User: The target is a type II toxin-antitoxin system RelE/ParE family toxin from Planctomycetia, possibly just one domain of it: MFEYEWLEPILDKLTRIYVSLDVPSRDRMAGAVEGFNARLASEPLDVGESRVGGYRVAFVSVLMITFHVNLTTRRVRVTDVIRFGR
The starting binder is this nanobody: QVQLVESGGGLVQAGGSLRLSCAASGAISSILLMTWFRQAPGKEREFVAAVEILVGKTTYLPSVKGRFTISRDNAKNTVYLQMSSLKPEDTAVYYCGGSTNYDARDPEEYDYWGQGTQVTVSS

In silico complex, binder last:
């Protein structure tokens, strides 16, 4: 199992995106993020597409999420989130 | 407009288990943190466990860590507190609180409260 962490500034960004959505869209995003976190905890290298330096990018609901996988420490850090698309 | 309803309390012998439920209804989409507090007679409300709605991070009072597990069922808008290895000092009224602030800790930071459910642990 991997430990995953959303850094506080990034959780603030996620929260701002969440509250900007209408209720049905909030529910969908929350469910998608829940699934994303579960995958980070179990198989983070199967999530998204690799980038340089151990970073990966995933598209989750209306979000583009950047995260780093450290295989030595078995830690995943979510380092950015932005609203992707509409 | 938001309603929180606790259930699952009761009398149990030390070493036993209980599962508390907090069902949320109404305009709950603004709630970002769900938390269990407890209050023993003559004491202030004490933080027990919290779950962040968006990322699922859980936080526990040190004295219950490893014995209590907070969880959430998204489909039912219900938060659970699974309590095991119960001790007489766990005796209290347990309250469910909801906050629009995901890092709330003190009771004053919670916007919504349930009515409470009594947990009594006999020795």
């Amino acid at each position: 199992m991997f430990e995953y962490e959303w850094l506080e500034p990034i959780l603030d960004k996620l929260t701002r995106i969440y509250v900007s959505l209408d209720v049905p869209s909030r529910d969908r995003m929350a469910g998608a993020v829940e699934g994303f976190n579960a995958r980070l905890a179990s198989e983070p290298l199967d999530v998204g597409e690799s980038r340089v330096g151990g970073y990966r990018v995933a598209f989750v609901s209306v979000l583009m999420i950047t995260f780093h996988v450290n295989l030595t420490t078995r830690r995943v850090r979510v380092t950015d989130v932005i609203r992707f698309g509409r | 407009q938001v309603q929180l309803v606790e259930s699952g309390g009761g009398l149990v012998q030390a070493g036993g288990s209980l599962r508390l439920s907090c069902a949320a209804s109404g305009a709950i989409s603004s709630i970002l943190l769900m938390t269990w507090f407890r209050q023993a007679p003559g004491k202030e409300r004490e933080f027990v466990a919290a779950v962040e709605i968006l990322v699922g991070k859980t936080t526990y009072l040190p004295s219950v860590k490893g014995r209590f597990t907070i969880s959430r069922d998204n489909a039912k808008n219900t938060v659970y507190l699974q309590m095991s290895s119960l001790k007489p000092e766990d005796t209290a009224v347990y309250y469910c609180g909801g906050s629009t602030n995901y890092d709330a800790r003190d009771p004053e930071e919670y916007d919504y409260w349930g009515q409470g459910t009594q947990v009594t642990v006999s020795s």
With each chain numbered sequentially, how does it sit?

Expert: It lies against a largely helical face. In CDR1, Ser29 hydrogen-bonds through backbone to target Tyr18 and Arg26, and Leu32 rests on that tyrosine. In CDR2, Leu54 and Val55 cover target Trp6, Leu11, Leu14 and Tyr18. In CDR3, Tyr102 reaches target Leu11 and Asp12, while framework Asn74 hydrogen-bonds to target Glu34. Every structure and binding outcome here is a computational prediction, not a measurement.

User: The first step is V55L. Val55 touches target Trp6 and Leu11, with backbone hydrogen bonds to Tyr4 and Asn37. Is the variant a tighter or a looser binder?

Expert: Much looser, by prediction, with no reliable pose. Leucine is also hydrophobic but longer, so this spot probably has little spare room. The starting design remains the current lead.

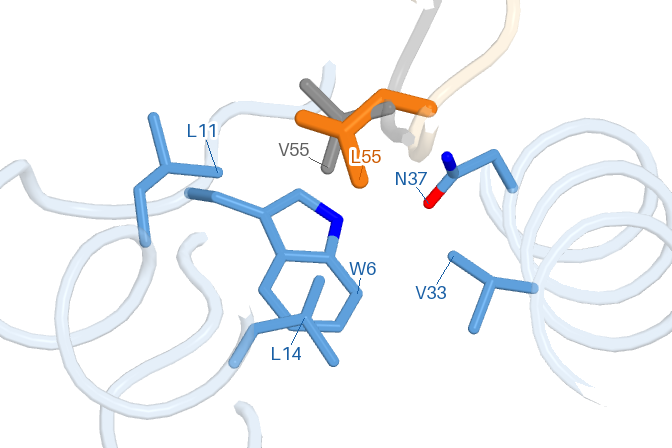
V55L beside target Trp6, Leu11 and Asn37, with the old side chain gray, the new one orange and target residues blue. Only one of the repeated predictions is pictured each time, with dashes for its possible hydrogen bonds; some don't hold up in repeat predictions, and the text doesn't count them.

User: Evaluate S30Y+E52P+L54F+D103L. Ser30 grazes target Arg26, Glu52 grazes Leu11, Leu54 lies on Leu14 and Tyr18, and Asp103 sits near the like-charged Glu8.

Expert: Predicted affinity decreases, and the placement becomes uncertain. Proline could distort CDR2, or the new rings could crowd the interface, but the edits cannot be judged separately.

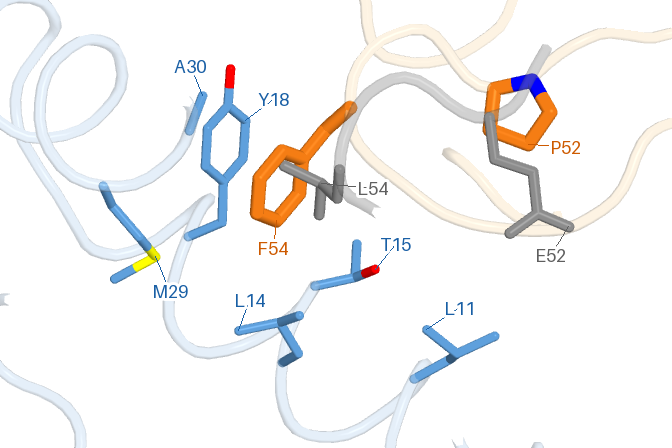
L54F and E52P near target Leu11, Leu14 and Tyr18.

User: Does L32M+V55P+Y102H+D103S make it stickier? Leu32 touches target Tyr18, Val55 meets Trp6 and Leu11, Tyr102 meets Leu11 and Asp12, and Asp103 neighbours Glu8.

Expert: No, it is modelled as far less sticky, without a dependable pose. Proline lacks the backbone NH that can donate a hydrogen bond, which may matter at 55, though all three loops change together.

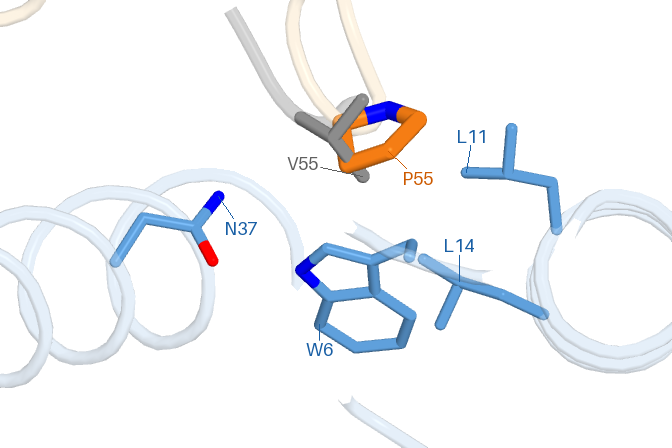
V55P with target Trp6, Leu11, Leu14 and Asn37.

User: Tyr102 lies against target Leu11 and hydrogen-bonds to Asp12. Does Y102G retain, exceed or fall short of the current lead's binding?

Expert: It is predicted to fall far short, and no clear pose emerges. Glycine removes the side chain behind both interactions and may also make CDR3 floppier.

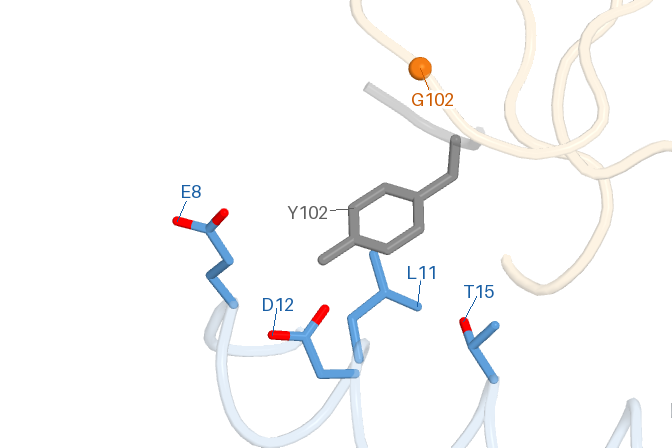
Y102G laid onto the earlier design's pose, near target Glu8, Leu11 and Asp12.

User: Does Y102T, replacing that same tyrosine on target Leu11 and Asp12, reduce affinity?

Expert: Yes, computed affinity drops sharply, again without a trustworthy pose. Threonine keeps a hydroxyl but holds it close to the backbone, suggesting that this position needs reach.

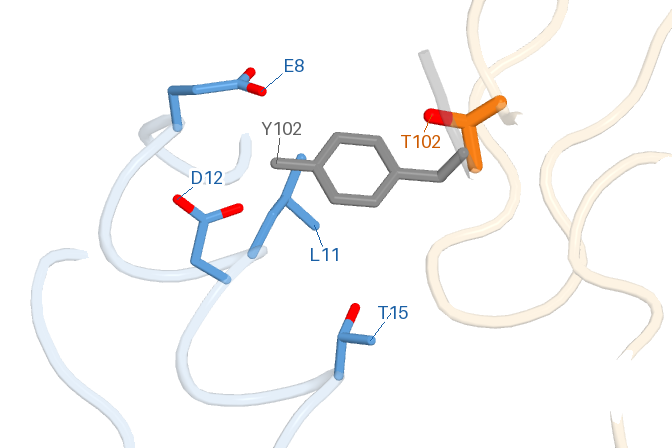
Y102T with target Glu8, Leu11, Asp12 and Thr15.

User: And Y102R, also in place of the ring that meets target Leu11 and Asp12: tighter or looser?

Expert: Tighter, in the prediction. Arg102 forms salt bridges with target Glu8 and Asp12 while lying against Leu11 and Thr15. Its long stem probably replaces the ring's packing, and its positive tip suits the acidic patch. Binder Lys57 also gains a salt bridge to target Glu8, although binder Glu52 now sits near that same negative charge. This becomes the current lead.

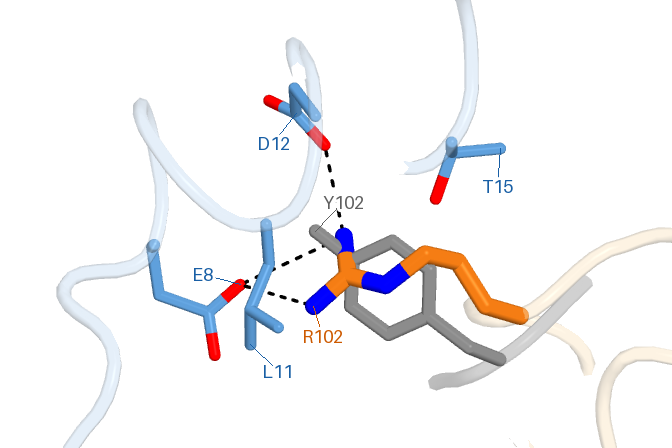
Y102R with target Glu8, Leu11, Asp12 and Thr15.

User: Evaluate I28V+E52N+R105K+D106K. Glu52 is close to target Glu8, while the other three make no lasting target contact.

Expert: Predicted affinity increases, and all four edits carry forward. Asn52 brushes target Leu11, binder Ser29 picks up a backbone hydrogen bond to target Arg26, and the other edited residues still lack steady contact. Relieving repulsion with Glu8 is a plausible reason, but E52N is not tested alone.

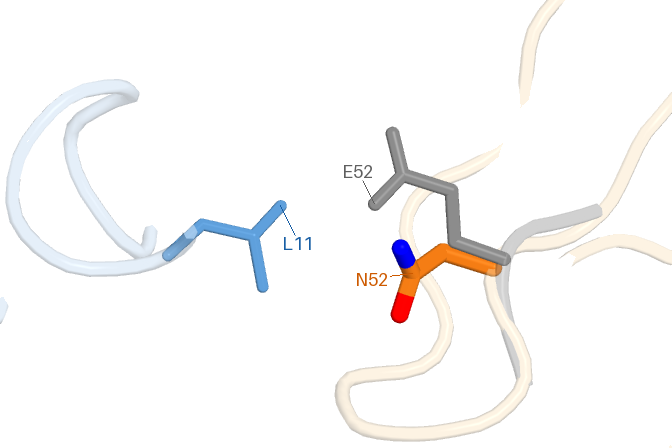
E52N beside target Leu11.

User: Does I53M+D103L+Y110F make it stickier? Asp103 is near target Glu8, and neither Ile53 nor Tyr110 touches the target consistently.

Expert: Yes, it is modelled as stickier and becomes the current lead. None of the new side chains makes steady contact, so fresh packing on the target does not explain it. Removing another negative charge near Glu8 may help. D103L also belongs to an earlier, weaker combination, so it guarantees nothing.

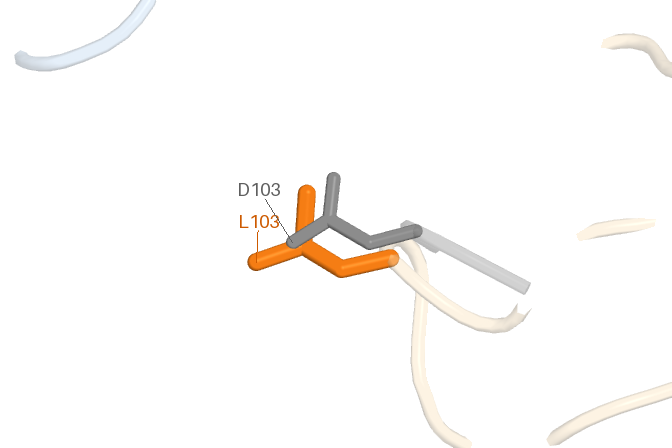
D103L, with no target residue close enough to be drawn.

User: In the current lead, Ser29 meets target Tyr18 and Arg26, Leu54 covers Leu14, Thr15 and Tyr18, and Arg102 bridges Glu8 and Asp12. Does S29G+L54Y+R102M retain, exceed or fall short of its binding?

Expert: The prediction falls far short, with no settled pose. Methionine is long but cannot form salt bridges, and tyrosine may be too bulky at 54. Either could contribute, as could the glycine.

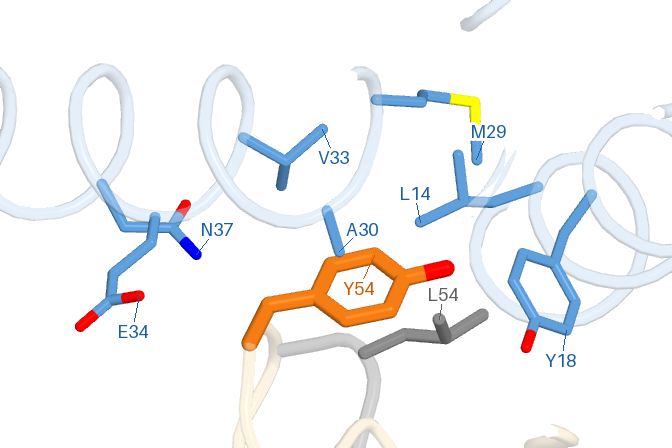
L54Y among target Leu14, Tyr18, Ala30 and Val33.

User: Does S29G+L54R+V55T reduce affinity? Ser29 touches target Tyr18 and Arg26, while Leu54 and Val55 cover the patch from Trp6 to Tyr18.

Expert: Yes, computed affinity falls steeply and the pose is unresolved, even with Arg102 intact. Putting a charge and a hydroxyl against a mostly nonpolar surface may be costly, though no edit is isolated.

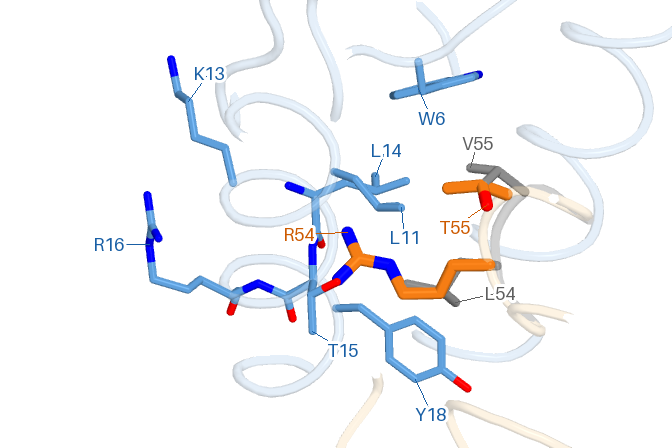
V55T and L54R laid onto the earlier design's pose, near target Trp6, Leu11, Leu14 and Tyr18.

User: Is S29Y+N52L+L54M+R102Y tighter or looser? Ser29 meets target Tyr18 and Arg26, Asn52 now rests on Leu11, Leu54 covers Leu14, Thr15 and Tyr18, and Arg102 pairs with Glu8 and Asp12.

Expert: It is expected to be much looser, with no convincing placement. Returning to tyrosine forfeits the salt bridges at 102. The starting design accommodates that tyrosine, however, so the other edits probably share the cost.

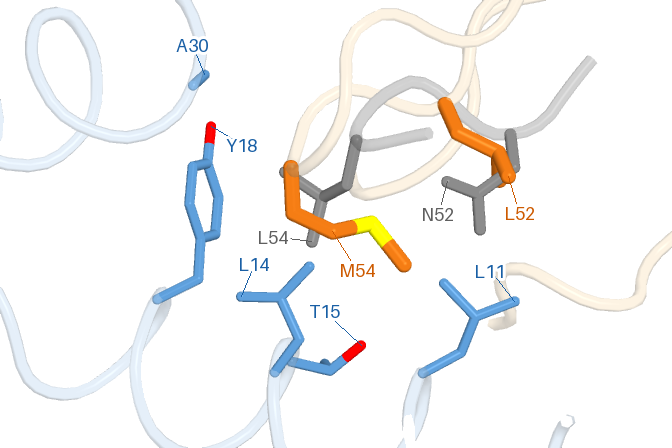
L54M and N52L near target Leu11, Leu14 and Tyr18.

User: Evaluate L32T+L54N+R102G. Both leucines touch target Tyr18, and Arg102 holds Glu8, Asp12 and Leu11.

Expert: Predicted affinity decreases greatly, and the binder finds no reliable position. Polar replacements probably cover target Tyr18 poorly, and glycine at 102 is already damaging on its own in the starting design.

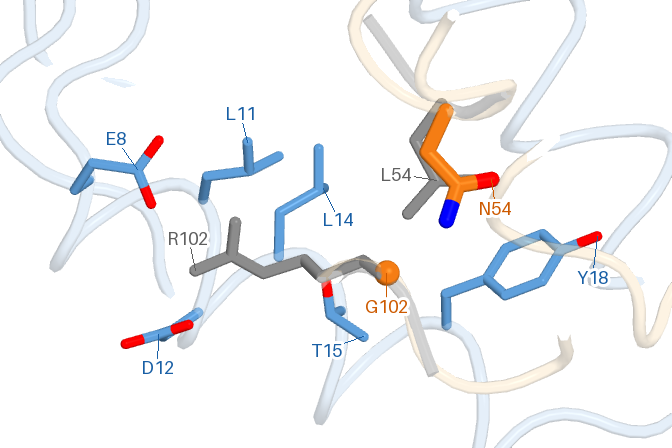
L54N and R102G laid onto the earlier design's pose, near target Glu8, Asp12, Leu14 and Tyr18.

User: Does L32F+V55D+K57H make it stickier? Leu32 leans on target Tyr18, Val55 on Trp6 and Leu11, and Lys57 pairs with Glu8.

Expert: No, far less sticky in the model, with the pose in doubt. Aspartate brings a negative charge to a hydrophobic spot, and mostly neutral histidine is a poor partner for Glu8. Both are plausible causes, and the phenylalanine's part is unknown.

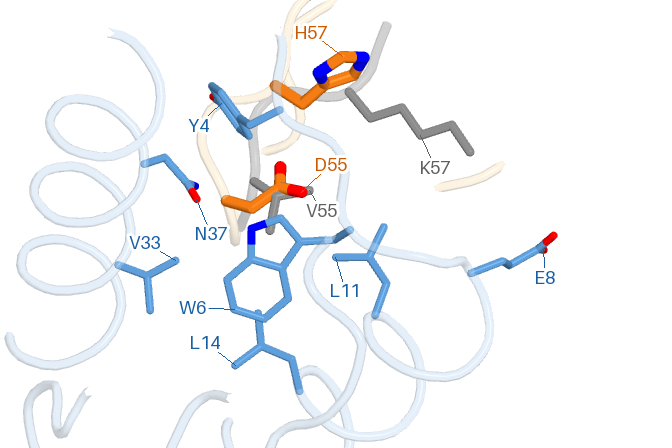
V55D and K57H near target Trp6, Glu8 and Leu11.

User: Ser29 has a backbone hydrogen bond to target Tyr18 and lies against Arg26. Does S29M retain, exceed or fall short of the current lead's binding?

Expert: Its predicted binding falls short. Met29 keeps both interactions and adds contact with target Asp27, so the contacts do not explain the loss. A small polar residue may simply suit this charged edge better.

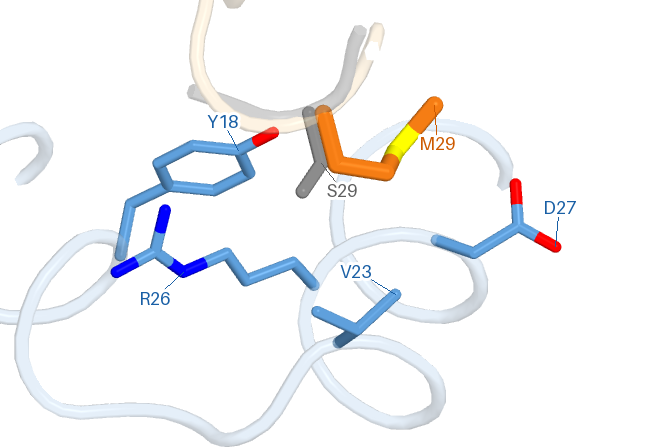
S29M with target Tyr18, Val23, Arg26 and Asp27.

User: Does N52I+V55S+K57R reduce affinity? Asn52 touches target Leu11, Val55 touches Trp6 and Leu11, and Lys57 forms a salt bridge with Glu8.

Expert: No, predicted affinity seems steady, and the current lead stays. Ile52, Ser55 and Arg57 preserve those contacts. Ser55 also makes backbone hydrogen bonds to target Tyr4 and Asn37, and binder Leu54 gains one to Asn37. Small size may matter more than hydrophobicity at 55, though the edits could be offsetting one another.

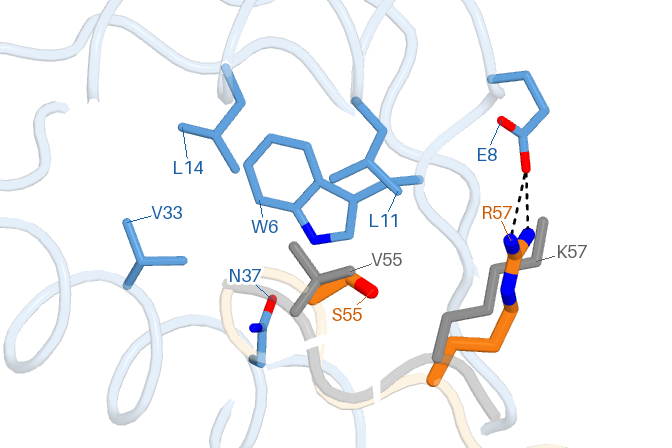
V55S and K57R near target Trp6, Glu8, Leu11 and Asn37.

User: Is L54E+V55I+R102Y tighter or looser? Leu54 covers target Leu14, Thr15 and Tyr18, Val55 meets Trp6 and Leu11, and Arg102 bridges Glu8 and Asp12.

Expert: Much looser by prediction, with no credible pose. Glutamate would put charge on the hydrophobic patch, isoleucine adds bulk where leucine fares badly, and tyrosine gives up the salt bridges. Their shares cannot be separated.

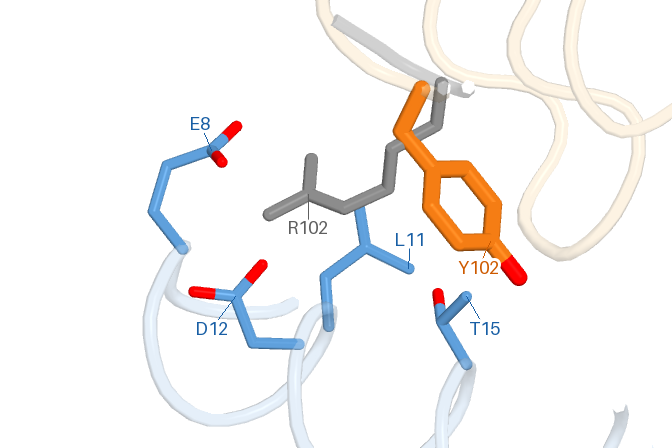
R102Y laid onto the earlier design's pose, near target Glu8, Leu11 and Asp12.

User: Evaluate L32F+L54A+R102Y. Leu32 and Leu54 share target Tyr18, while Arg102 engages Glu8, Asp12 and Leu11.

Expert: Computed affinity decreases sharply, and the placement is uncertain. Alanine probably leaves a gap over target Leu14 and Tyr18, but the larger residue at 32 and the lost charge at 102 could also matter.

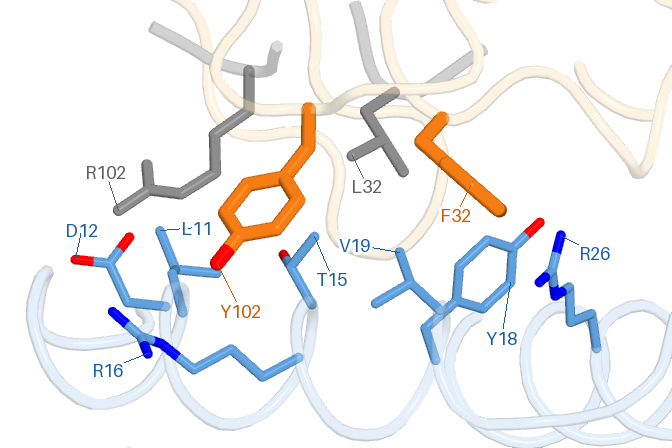
R102Y and L32F near target Leu11, Asp12 and Tyr18.

User: Does N52Q+M53W+T100R+F110Y make it stickier? Asn52 rests on target Leu11, and the others have no regular target contact.

Expert: No, it is predicted to be less sticky. Gln52 only skims target Leu11, Trp53 just reaches Tyr18, and Arg100 and Tyr110 make no steady contact. Weaker packing at 52 may contribute, but the contacts explain little here.

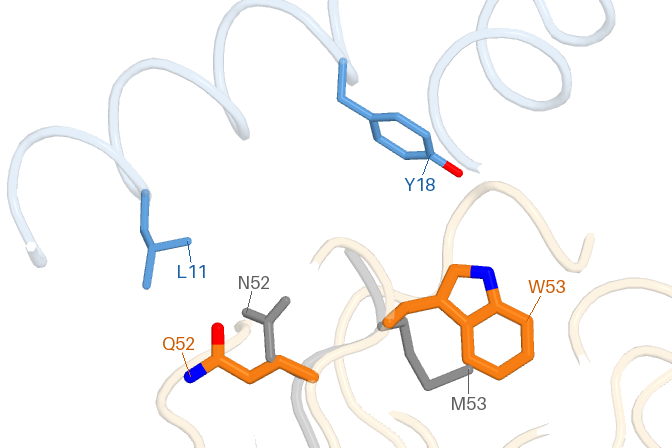
N52Q and M53W beside target Leu11 and Tyr18.

User: Which design is best overall?

Expert: The one carrying I28V+E52N+I53M+Y102R+D103L+R105K+D106K+Y110F, which has a confidently modelled interface and is predicted to bind far better than the start: QVQLVESGGGLVQAGGSLRLSCAASGAVSSILLMTWFRQAPGKEREFVAAVNMLVGKTTYLPSVKGRFTISRDNAKNTVYLQMSSLKPEDTAVYYCGGSTNRLAKKPEEFDYWGQGTQVTVSS

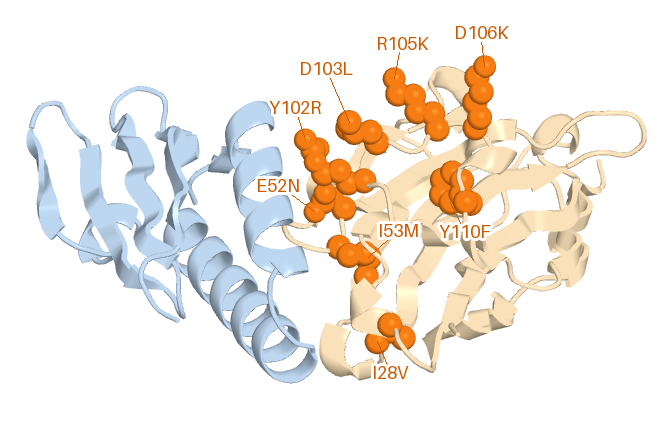
The whole final complex, with the target pale blue, the binder pale orange and side chains that differ from the start as orange spheres.

User: What does this target want from a binder?

Expert: The predictions favor positive charge facing target Glu8 and Asp12. Binder position 102 does best with arginine, which reaches both while covering target Leu11, and position 57 pairs with Glu8 as lysine or arginine. Neutral residues at nearby 52 and 103 also appear favorable, though that evidence comes from combined edits.

On the hydrophobic patch, they favor binder Leu32 and Leu54 around target Tyr18 and Leu14. Every variant replacing either is predicted to be weaker, but always with other edits present. Binder position 55, against target Trp6 and Leu11, seems to need something small, such as valine or possibly serine. At the edges, the best design keeps Ser29 by target Tyr18 and Arg26, and Asn74 hydrogen-bonded to target Glu34.

The predictions argue against very short side chains at 102, extra bulk at 29 or 55 and, more tentatively, charges on the hydrophobic patch or acidic residues near target Glu8.